Nanobody variants against a Legionella DUF4332 domain-containing protein

The target was a DUF4332 domain-containing protein from Legionella, possibly a single domain of it: MYKLSQLESIGVKFRELLQKAGIEDQEQLLAACSQRSGRQALAKETGINPKLILKWTQQADLARINGIGEEYAELLEFSGVDSVQTLAQFTPEKLFQTMLQVNEQANLVRAMPSMTKIESWIEQAQTLPSMLE

The starting nanobody, numbered sequentially along the chain, was: QVQLQESGGGLVQPGGSLRLSCAASGFTSSIIFLSWVRQAPGEGREWVSSITLKSGKKYYDDSVKGRFTIARDNVKNTLYLLMDSLKSDDTAVYYCTTVVPVPGTRRLEDVWGQGTQVTVSS

In silico complex, binder last:
Amino acid sequence: MYKLSQLESIGVKFRELLQKAGIEDQEQLLAACSQRSGRQALAKETGINPKLILKWTQQADLARINGIGEEYAELLEFSGVDSVQTLAQFTPEKLFQTMLQVNEQANLVRAMPSMTKIESWIEQAQTLPSMLE
Amino acid sequence: QVQLQESGGGLVQPGGSLRLSCAASGFTSSIIFLSWVRQAPGEGREWVSSITLKSGKKYYDDSVKGRFTIARDNVKNTLYLLMDSLKSDDTAVYYCTTVVPVPGTRRLEDVWGQGTQVTVSS
Repeated sequence: MYKLSQLESIGVKFRELLQKAGIEDQEQLLAACSQRSGRQALAKETGINPKLILKWTQQADLARINGIGEEYAELLEFSGVDSVQTLAQFTPEKLFQTMLQVNEQANLVRAMPSMTKIESWIEQAQTLPSMLE
Repeated sequence: QVQLQESGGGLVQPGGSLRLSCAASGFTSSIIFLSWVRQAPGEGREWVSSITLKSGKKYYDDSVKGRFTIARDNVKNTLYLLMDSLKSDDTAVYYCTTVVPVPGTRRLEDVWGQGTQVTVSS
């Protein structure tokens, strides 16, 4: 569904390296890199820092949640939400309060997500299978 | 130590109004926001509203927008929730809450008041 060009943190040069290794979209990235051994193998093949590969894989994992959008992805990351599994463990009020604390200090978004959005994200996360190691 | 105490709850008819207060003591610069959260019997906690202390931004759950107003009196160190057009759905214990950093760690600790009961009955 999502192409690599839809992940804002992946620049053109890195997308070309990933494409050469057979990674053309988010689903392929997540499938190849869900486990540490896959991330290490891709790092060796492409020369890309495995920490960057992990970051992109975490973003691809969270993109399985409908409605997060690019503007909230960074705020979630800074709030300690780096996977669907982690998101599933939050209560809605705890996640909102954590995000509010982070955003007041870092100004990552202009408007906080609604509680209805947050509840939807958590419910989706609790339904989806854990993939990322 | 930050301590929070709610007051102003009571029994009110549908369409009525109430003002809740939250007195804060031990307030420090480490407190970034204050929130109202409510809980009806047999249900989970529901976030209602928050205010950030430095920027003064106000946030409301969709179910209370246009009916509830959060406000703070910096002089009295008091948080308010002005509730208008009350409905039976608003019946709950209302809590004032925040988080504080745990000294020497990166963790945040929840601080809750004891709550004040709001009952809206026909």

All structures and binding effects described here were inferred by computation, not observed in experiments.

The first mutant, p.Leu108Phe in the binder's CDR3, outperformed the starting design in silico. Leucine had rested against target Gln101. Phenylalanine kept that contact and added a backbone hydrogen bond to target Lys94, which binder Val99 now reached as well, while binder Thr52 lost contact with target Leu100. The larger ring may have seated CDR3 better against the target helix. This mutant became the working design.

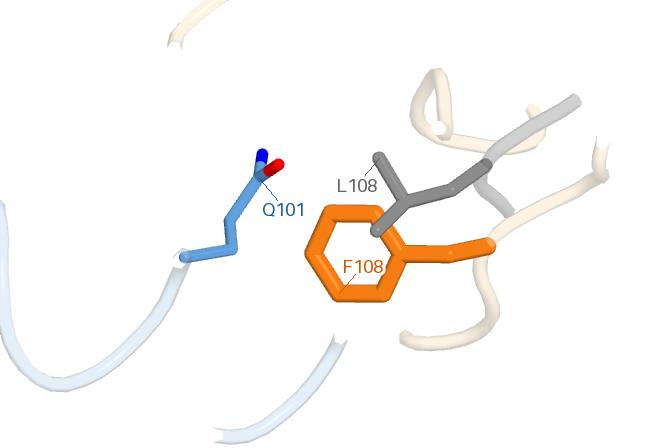
The p.Leu108Phe edit, with the old side chain in gray, the new one in orange and target Gln101 in blue. Only one of the repeated predictions is pictured each time, with dashes for its possible hydrogen bonds; the text follows the consensus of the predictions, so the two can differ.

At the same position, p.Phe108Asp ranked worse than the working design. Aspartate only grazed target Gln101, and the backbone hydrogen bond to target Lys94 disappeared. Binder Val99 also left Lys94, and binder Thr52 returned to target Leu100. A short, charged side chain probably could not replace the ring's broad nonpolar surface, and Phe108 stayed.

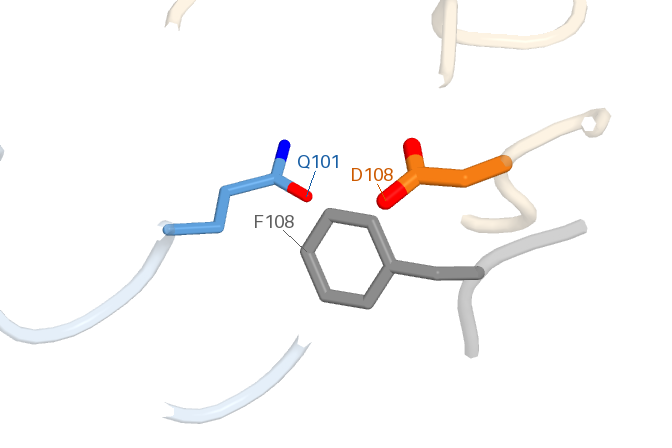
The p.Phe108Asp edit beside target Gln101.

The CDR3 edit p.Thr97Gln scored below the working design and was dropped. Threonine had made only a glancing contact with target Gln97, whereas the new glutamine formed a hydrogen bond to it. However, binder Val99 again lost target Lys94 as binder Thr52 regained target Leu100. Making room for the longer side chain may have cost more than the new bond returned.

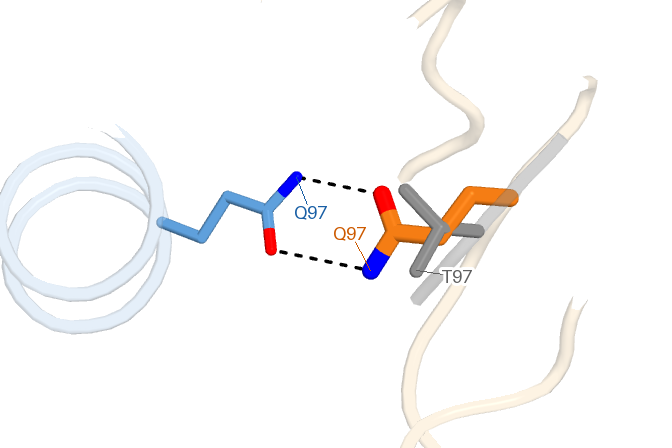
The binder's p.Thr97Gln edit beside the target's Gln97.

With p.Arg107Gln, also in CDR3, the ranking was about the same. Neither arginine nor glutamine touched the target consistently, which suggested that the positive charge here contributed little. The working design kept Arg107.

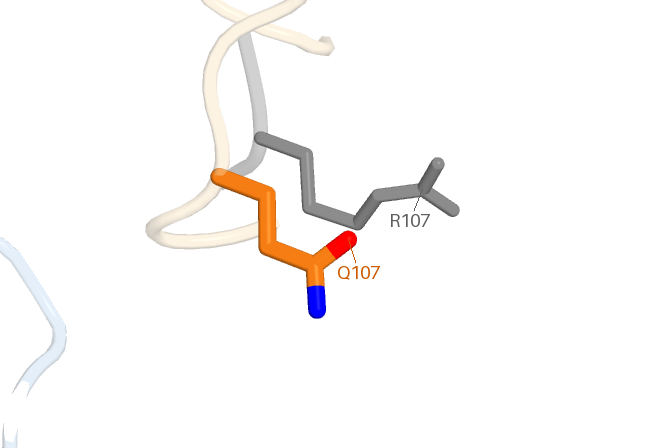
The p.Arg107Gln edit, with no target residue close enough to be drawn.

In CDR2, p.Ser50Asp underperformed in silico. Serine had sat just within reach of target Phe96 and Leu100. The mutant was modelled in a different pose, in which aspartate lay against target Lys51 and formed a salt bridge with it. A carboxylate is costly to bury beside hydrophobic residues, which may have disfavored the original pose, and the salt bridge apparently did not compensate. Ser50 was retained.

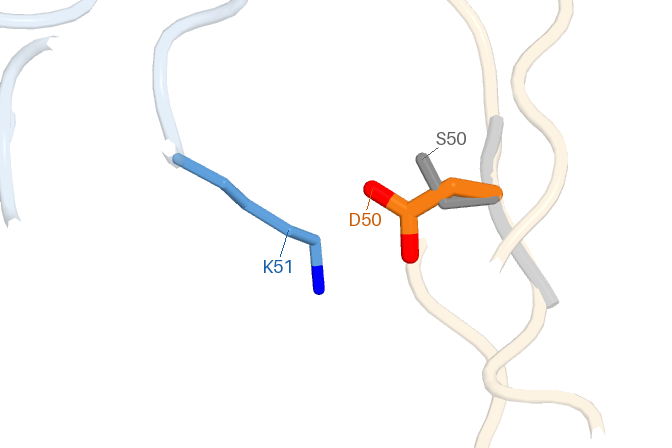
The p.Ser50Asp edit near target Lys51, with the old binder laid onto the new pose.

The CDR1 mutant p.Leu34Met ranked far worse and was discarded. Leucine had made no lasting contact with the target, and the mutant could not be placed on the target with confidence, so contacts did not explain the result. This position usually points into a nanobody's core, and methionine may have altered the support beneath the binding loops.

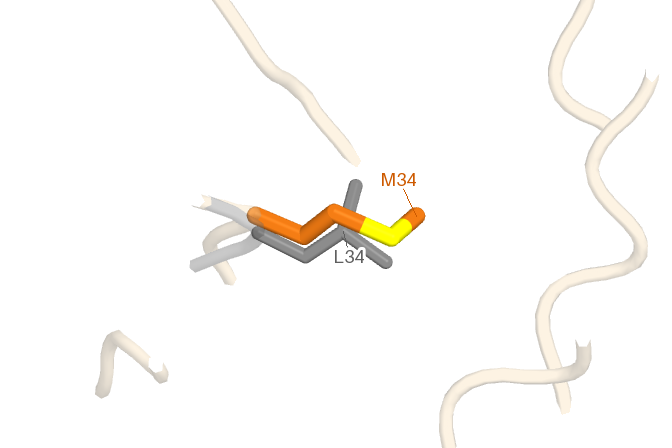
The p.Leu34Met edit, with no target residue near enough to appear.

Nearby in CDR1, p.Ile32Leu scored above the working design. Isoleucine had lain against target Gln101 and Glu104, and leucine extended this contact to target Gln105. Binder Phe108 also picked up target Ser79. The two side chains are the same size, but leucine branches farther from the backbone, which may have fitted this stretch of helix better. The edit was carried forward.

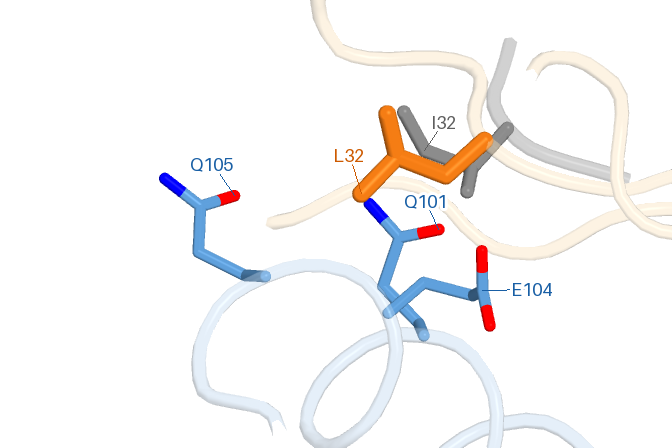
The p.Ile32Leu edit with target Gln101, Glu104 and Gln105.

The neighboring edit, p.Phe33Val, ranked better than the working design. Phenylalanine had spanned target Gln97, Leu100 and Gln101, while valine reached only Leu100 and Gln101. Backbone hydrogen bonds appeared between binder Leu32 and target Gln101 and between binder Lys54 and target Glu104, and binder Ser35 settled against target Gln97. In exchange, binder Arg45 and Trp47 lost target Glu93, and binder Phe108 lost target Ser79. The bulky ring had perhaps held CDR1 and CDR2 away from the helix, so that a smaller side chain allowed a closer approach. Val33 joined the working design.

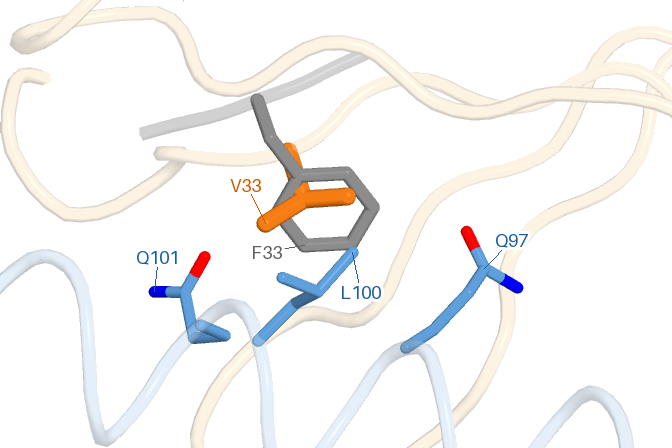
The p.Phe33Val edit with target Gln97, Leu100 and Gln101.

Back in CDR3, p.Phe108Tyr scored about level with the working design. By now phenylalanine lay across target Thr98, Gln101 and Val102 and still made its backbone hydrogen bond to target Lys94. Tyrosine reproduced all of this, so the shared ring seemed to matter and the added hydroxyl did not. Phe108 remained.

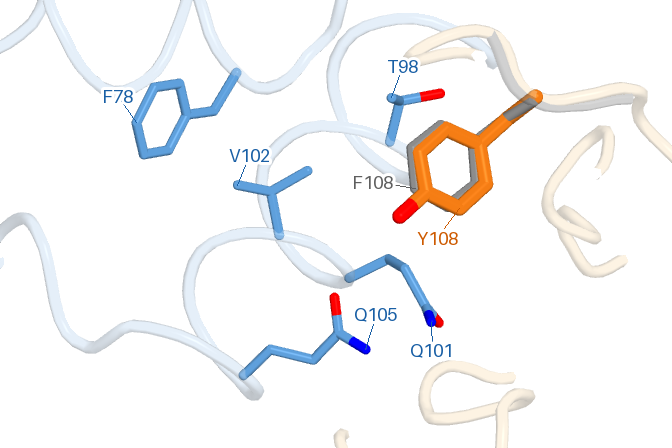
The p.Phe108Tyr edit among target Phe78, Thr98, Gln101, Val102 and Gln105.

The CDR2 edit p.Lys54Tyr was predicted to leave the complex about as stable as before, and it was not adopted. Both residues leaned on target Glu104 and made a backbone hydrogen bond to it. Such a bond can survive a change of side chain, which probably explained why losing a positive charge beside a glutamate made so little difference.

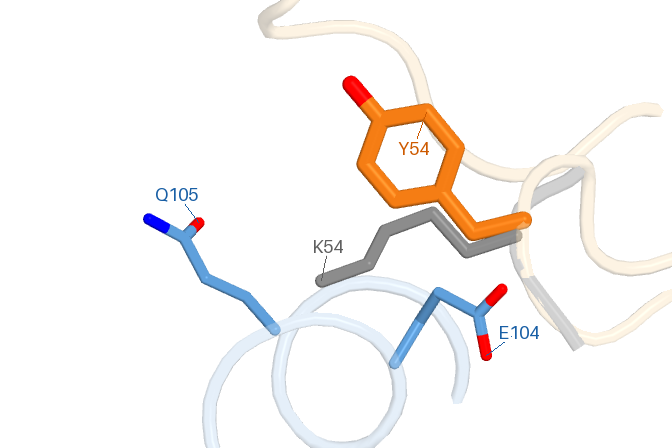
The p.Lys54Tyr edit beside target Glu104 and Gln105.

In CDR3, p.Val99Ser was predicted to destabilize the complex. Valine had fitted against target Gln97 and Gln101. Serine instead made a hydrogen bond to Gln97 and a backbone hydrogen bond to Gln101. Binder Trp47 gained target Glu93 and binder Thr52 gained target Leu100, but binder Ser35 no longer pressed against Gln97 and binder Trp112 lost Glu93. Polar groups must give up water to bond with each other, so the new bonds may have been worth less than valine's close fit. Val99 was kept.

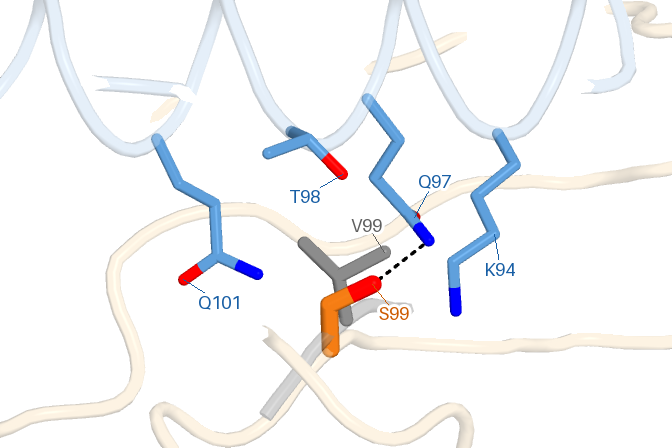
The p.Val99Ser edit with target Lys94, Gln97, Thr98 and Gln101.

The mutant p.Gly56Met, in CDR2, ranked on a par with the working design. Glycine had only brushed target Glu104, and methionine did no more despite its length. The added side chain apparently found nothing to rest on, and Gly56 stayed.

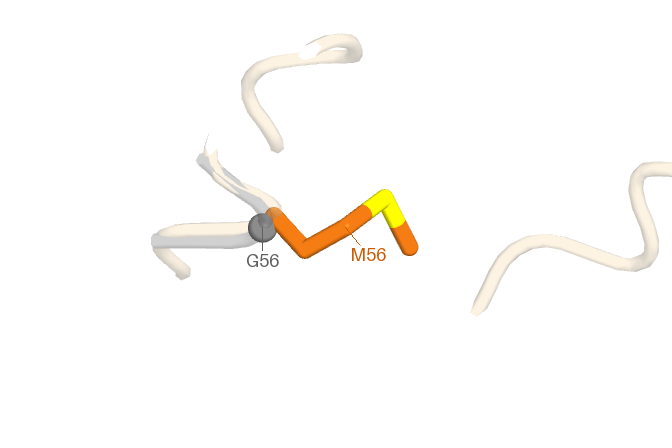
The p.Gly56Met edit, with no target residue close enough to be shown.

In CDR1, p.Ser35Pro underperformed the working design in silico. Serine had both touched target Gln97 and hydrogen-bonded to it, while proline kept only the touch. Binder Ser50 gained a hydrogen bond to Gln97 and binder Val99 a backbone hydrogen bond to target Gln101, but binder Trp112 lost target Glu93. The missing hydroxyl, proline's constraint on the backbone, or both could have been responsible. The edit was set aside.

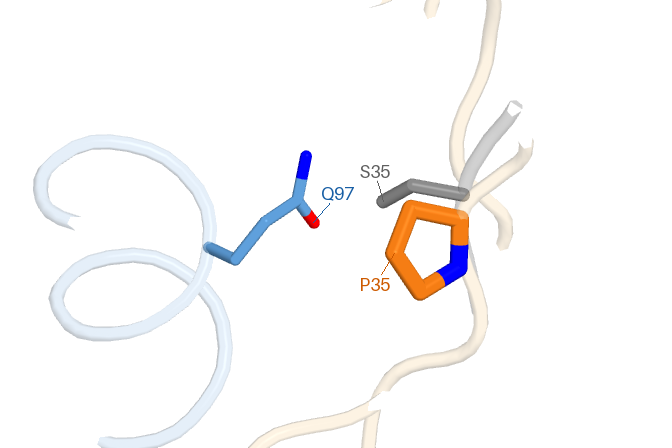
The p.Ser35Pro edit beside target Gln97.

Another CDR1 edit, p.Leu32Asn, left the ranking essentially unchanged. Asparagine preserved the backbone hydrogen bond to target Gln101 and the contacts with target Gln101 and Glu104, but did not reach target Gln105. The Gln105 contact therefore seemed dispensable, at least with Val33 present. The working design kept leucine.

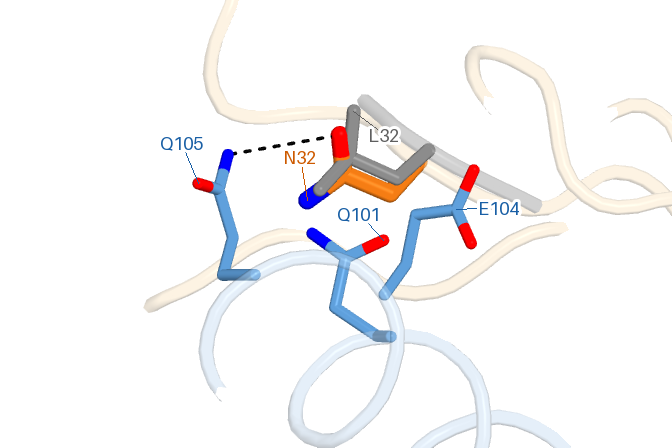
The p.Leu32Asn edit with target Gln101, Glu104 and Gln105.

At the same site, p.Leu32Gln performed much like the working design in silico and was not taken forward. Glutamine matched leucine's contacts with target Gln101, Glu104 and Gln105, including the backbone hydrogen bond. Unlike isoleucine, none of leucine, asparagine and glutamine branches at its first side-chain carbon, so shape may have mattered more than polarity on this polar patch.

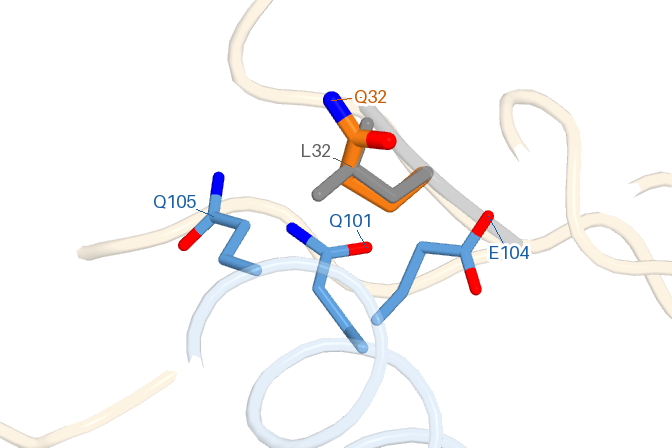
The p.Leu32Gln edit with target Gln101, Glu104 and Gln105.

The CDR2 mutant p.Thr52Arg scored far below the working design. Threonine had rested against target Glu104. Arginine kept that contact, added a salt bridge to the same glutamate and reached target Leu100, so the contacts did not account for the outcome. One possibility was that a long, charged side chain was costly to confine where a small one had fitted. Thr52 was retained.

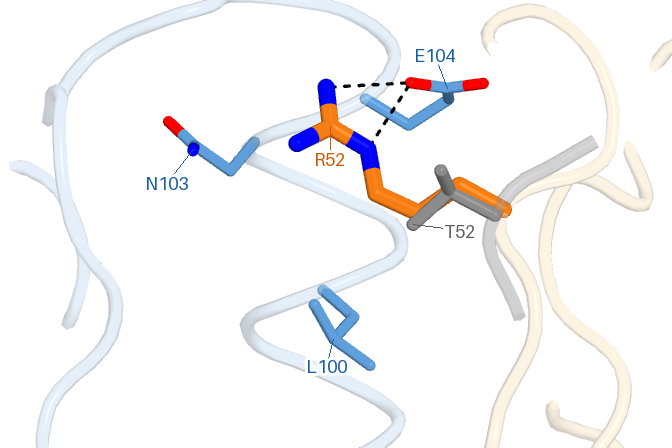
The p.Thr52Arg edit with target Leu100, Asn103 and Glu104.

The best design overall carried p.Ile32Leu, p.Phe33Val and p.Leu108Phe. It ranked far better than the start, and its interface was predicted with confidence. Its sequence was: QVQLQESGGGLVQPGGSLRLSCAASGFTSSILVLSWVRQAPGEGREWVSSITLKSGKKYYDDSVKGRFTIARDNVKNTLYLLMDSLKSDDTAVYYCTTVVPVPGTRRFEDVWGQGTQVTVSS

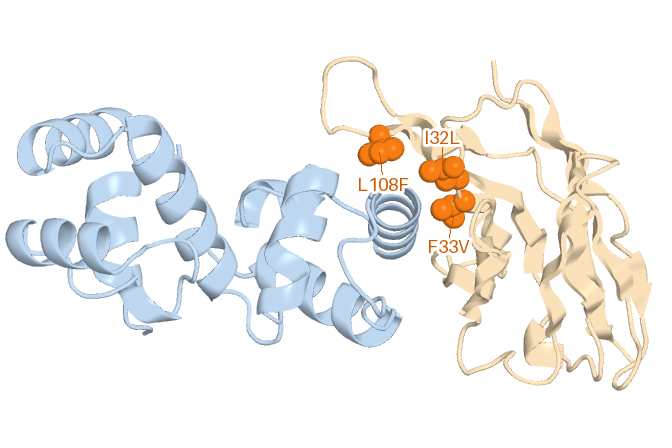
The whole final complex, with the target in pale blue, the binder in pale orange and the side chains that differ from the start as orange spheres.

The predictions favored a binder that lay closely along the target helix from Glu93 to Gln105. Target Gln101 was central, surrounded by binder Leu32, Val33, Val99 and Phe108 and held by backbone hydrogen bonds with binder Ser30 and Leu32. Target Gln97 hydrogen-bonded to binder Ser35 and Thr97, and target Glu104 was engaged by binder Thr52, Lys54 and Ser55. Binder Trp47 and Tyr59 together covered the target's hydrophobic Phe96, Leu100, Met112 and Met115, and binder Arg106 formed a salt bridge with target Glu77, although no edit tested these three positions.

On the binder, the preferred side chains were an aromatic ring at 108, compact nonpolar valines at 33 and 99, and small hydroxyl-bearing residues at 35, 50, 52 and 97. Position 32 favored leucine over isoleucine and later accepted asparagine or glutamine, while the edits tried at 54, 56 and 107 made little difference. The predictions argued against aspartate at 50 or 108, phenylalanine at 33, proline at 35, glutamine at 97 and serine at 99, and most strongly against methionine at 34 and arginine at 52. Several of those mutants gained a hydrogen bond or salt bridge and still ranked worse, which suggested that a close fit to this helix mattered more than added polar contacts.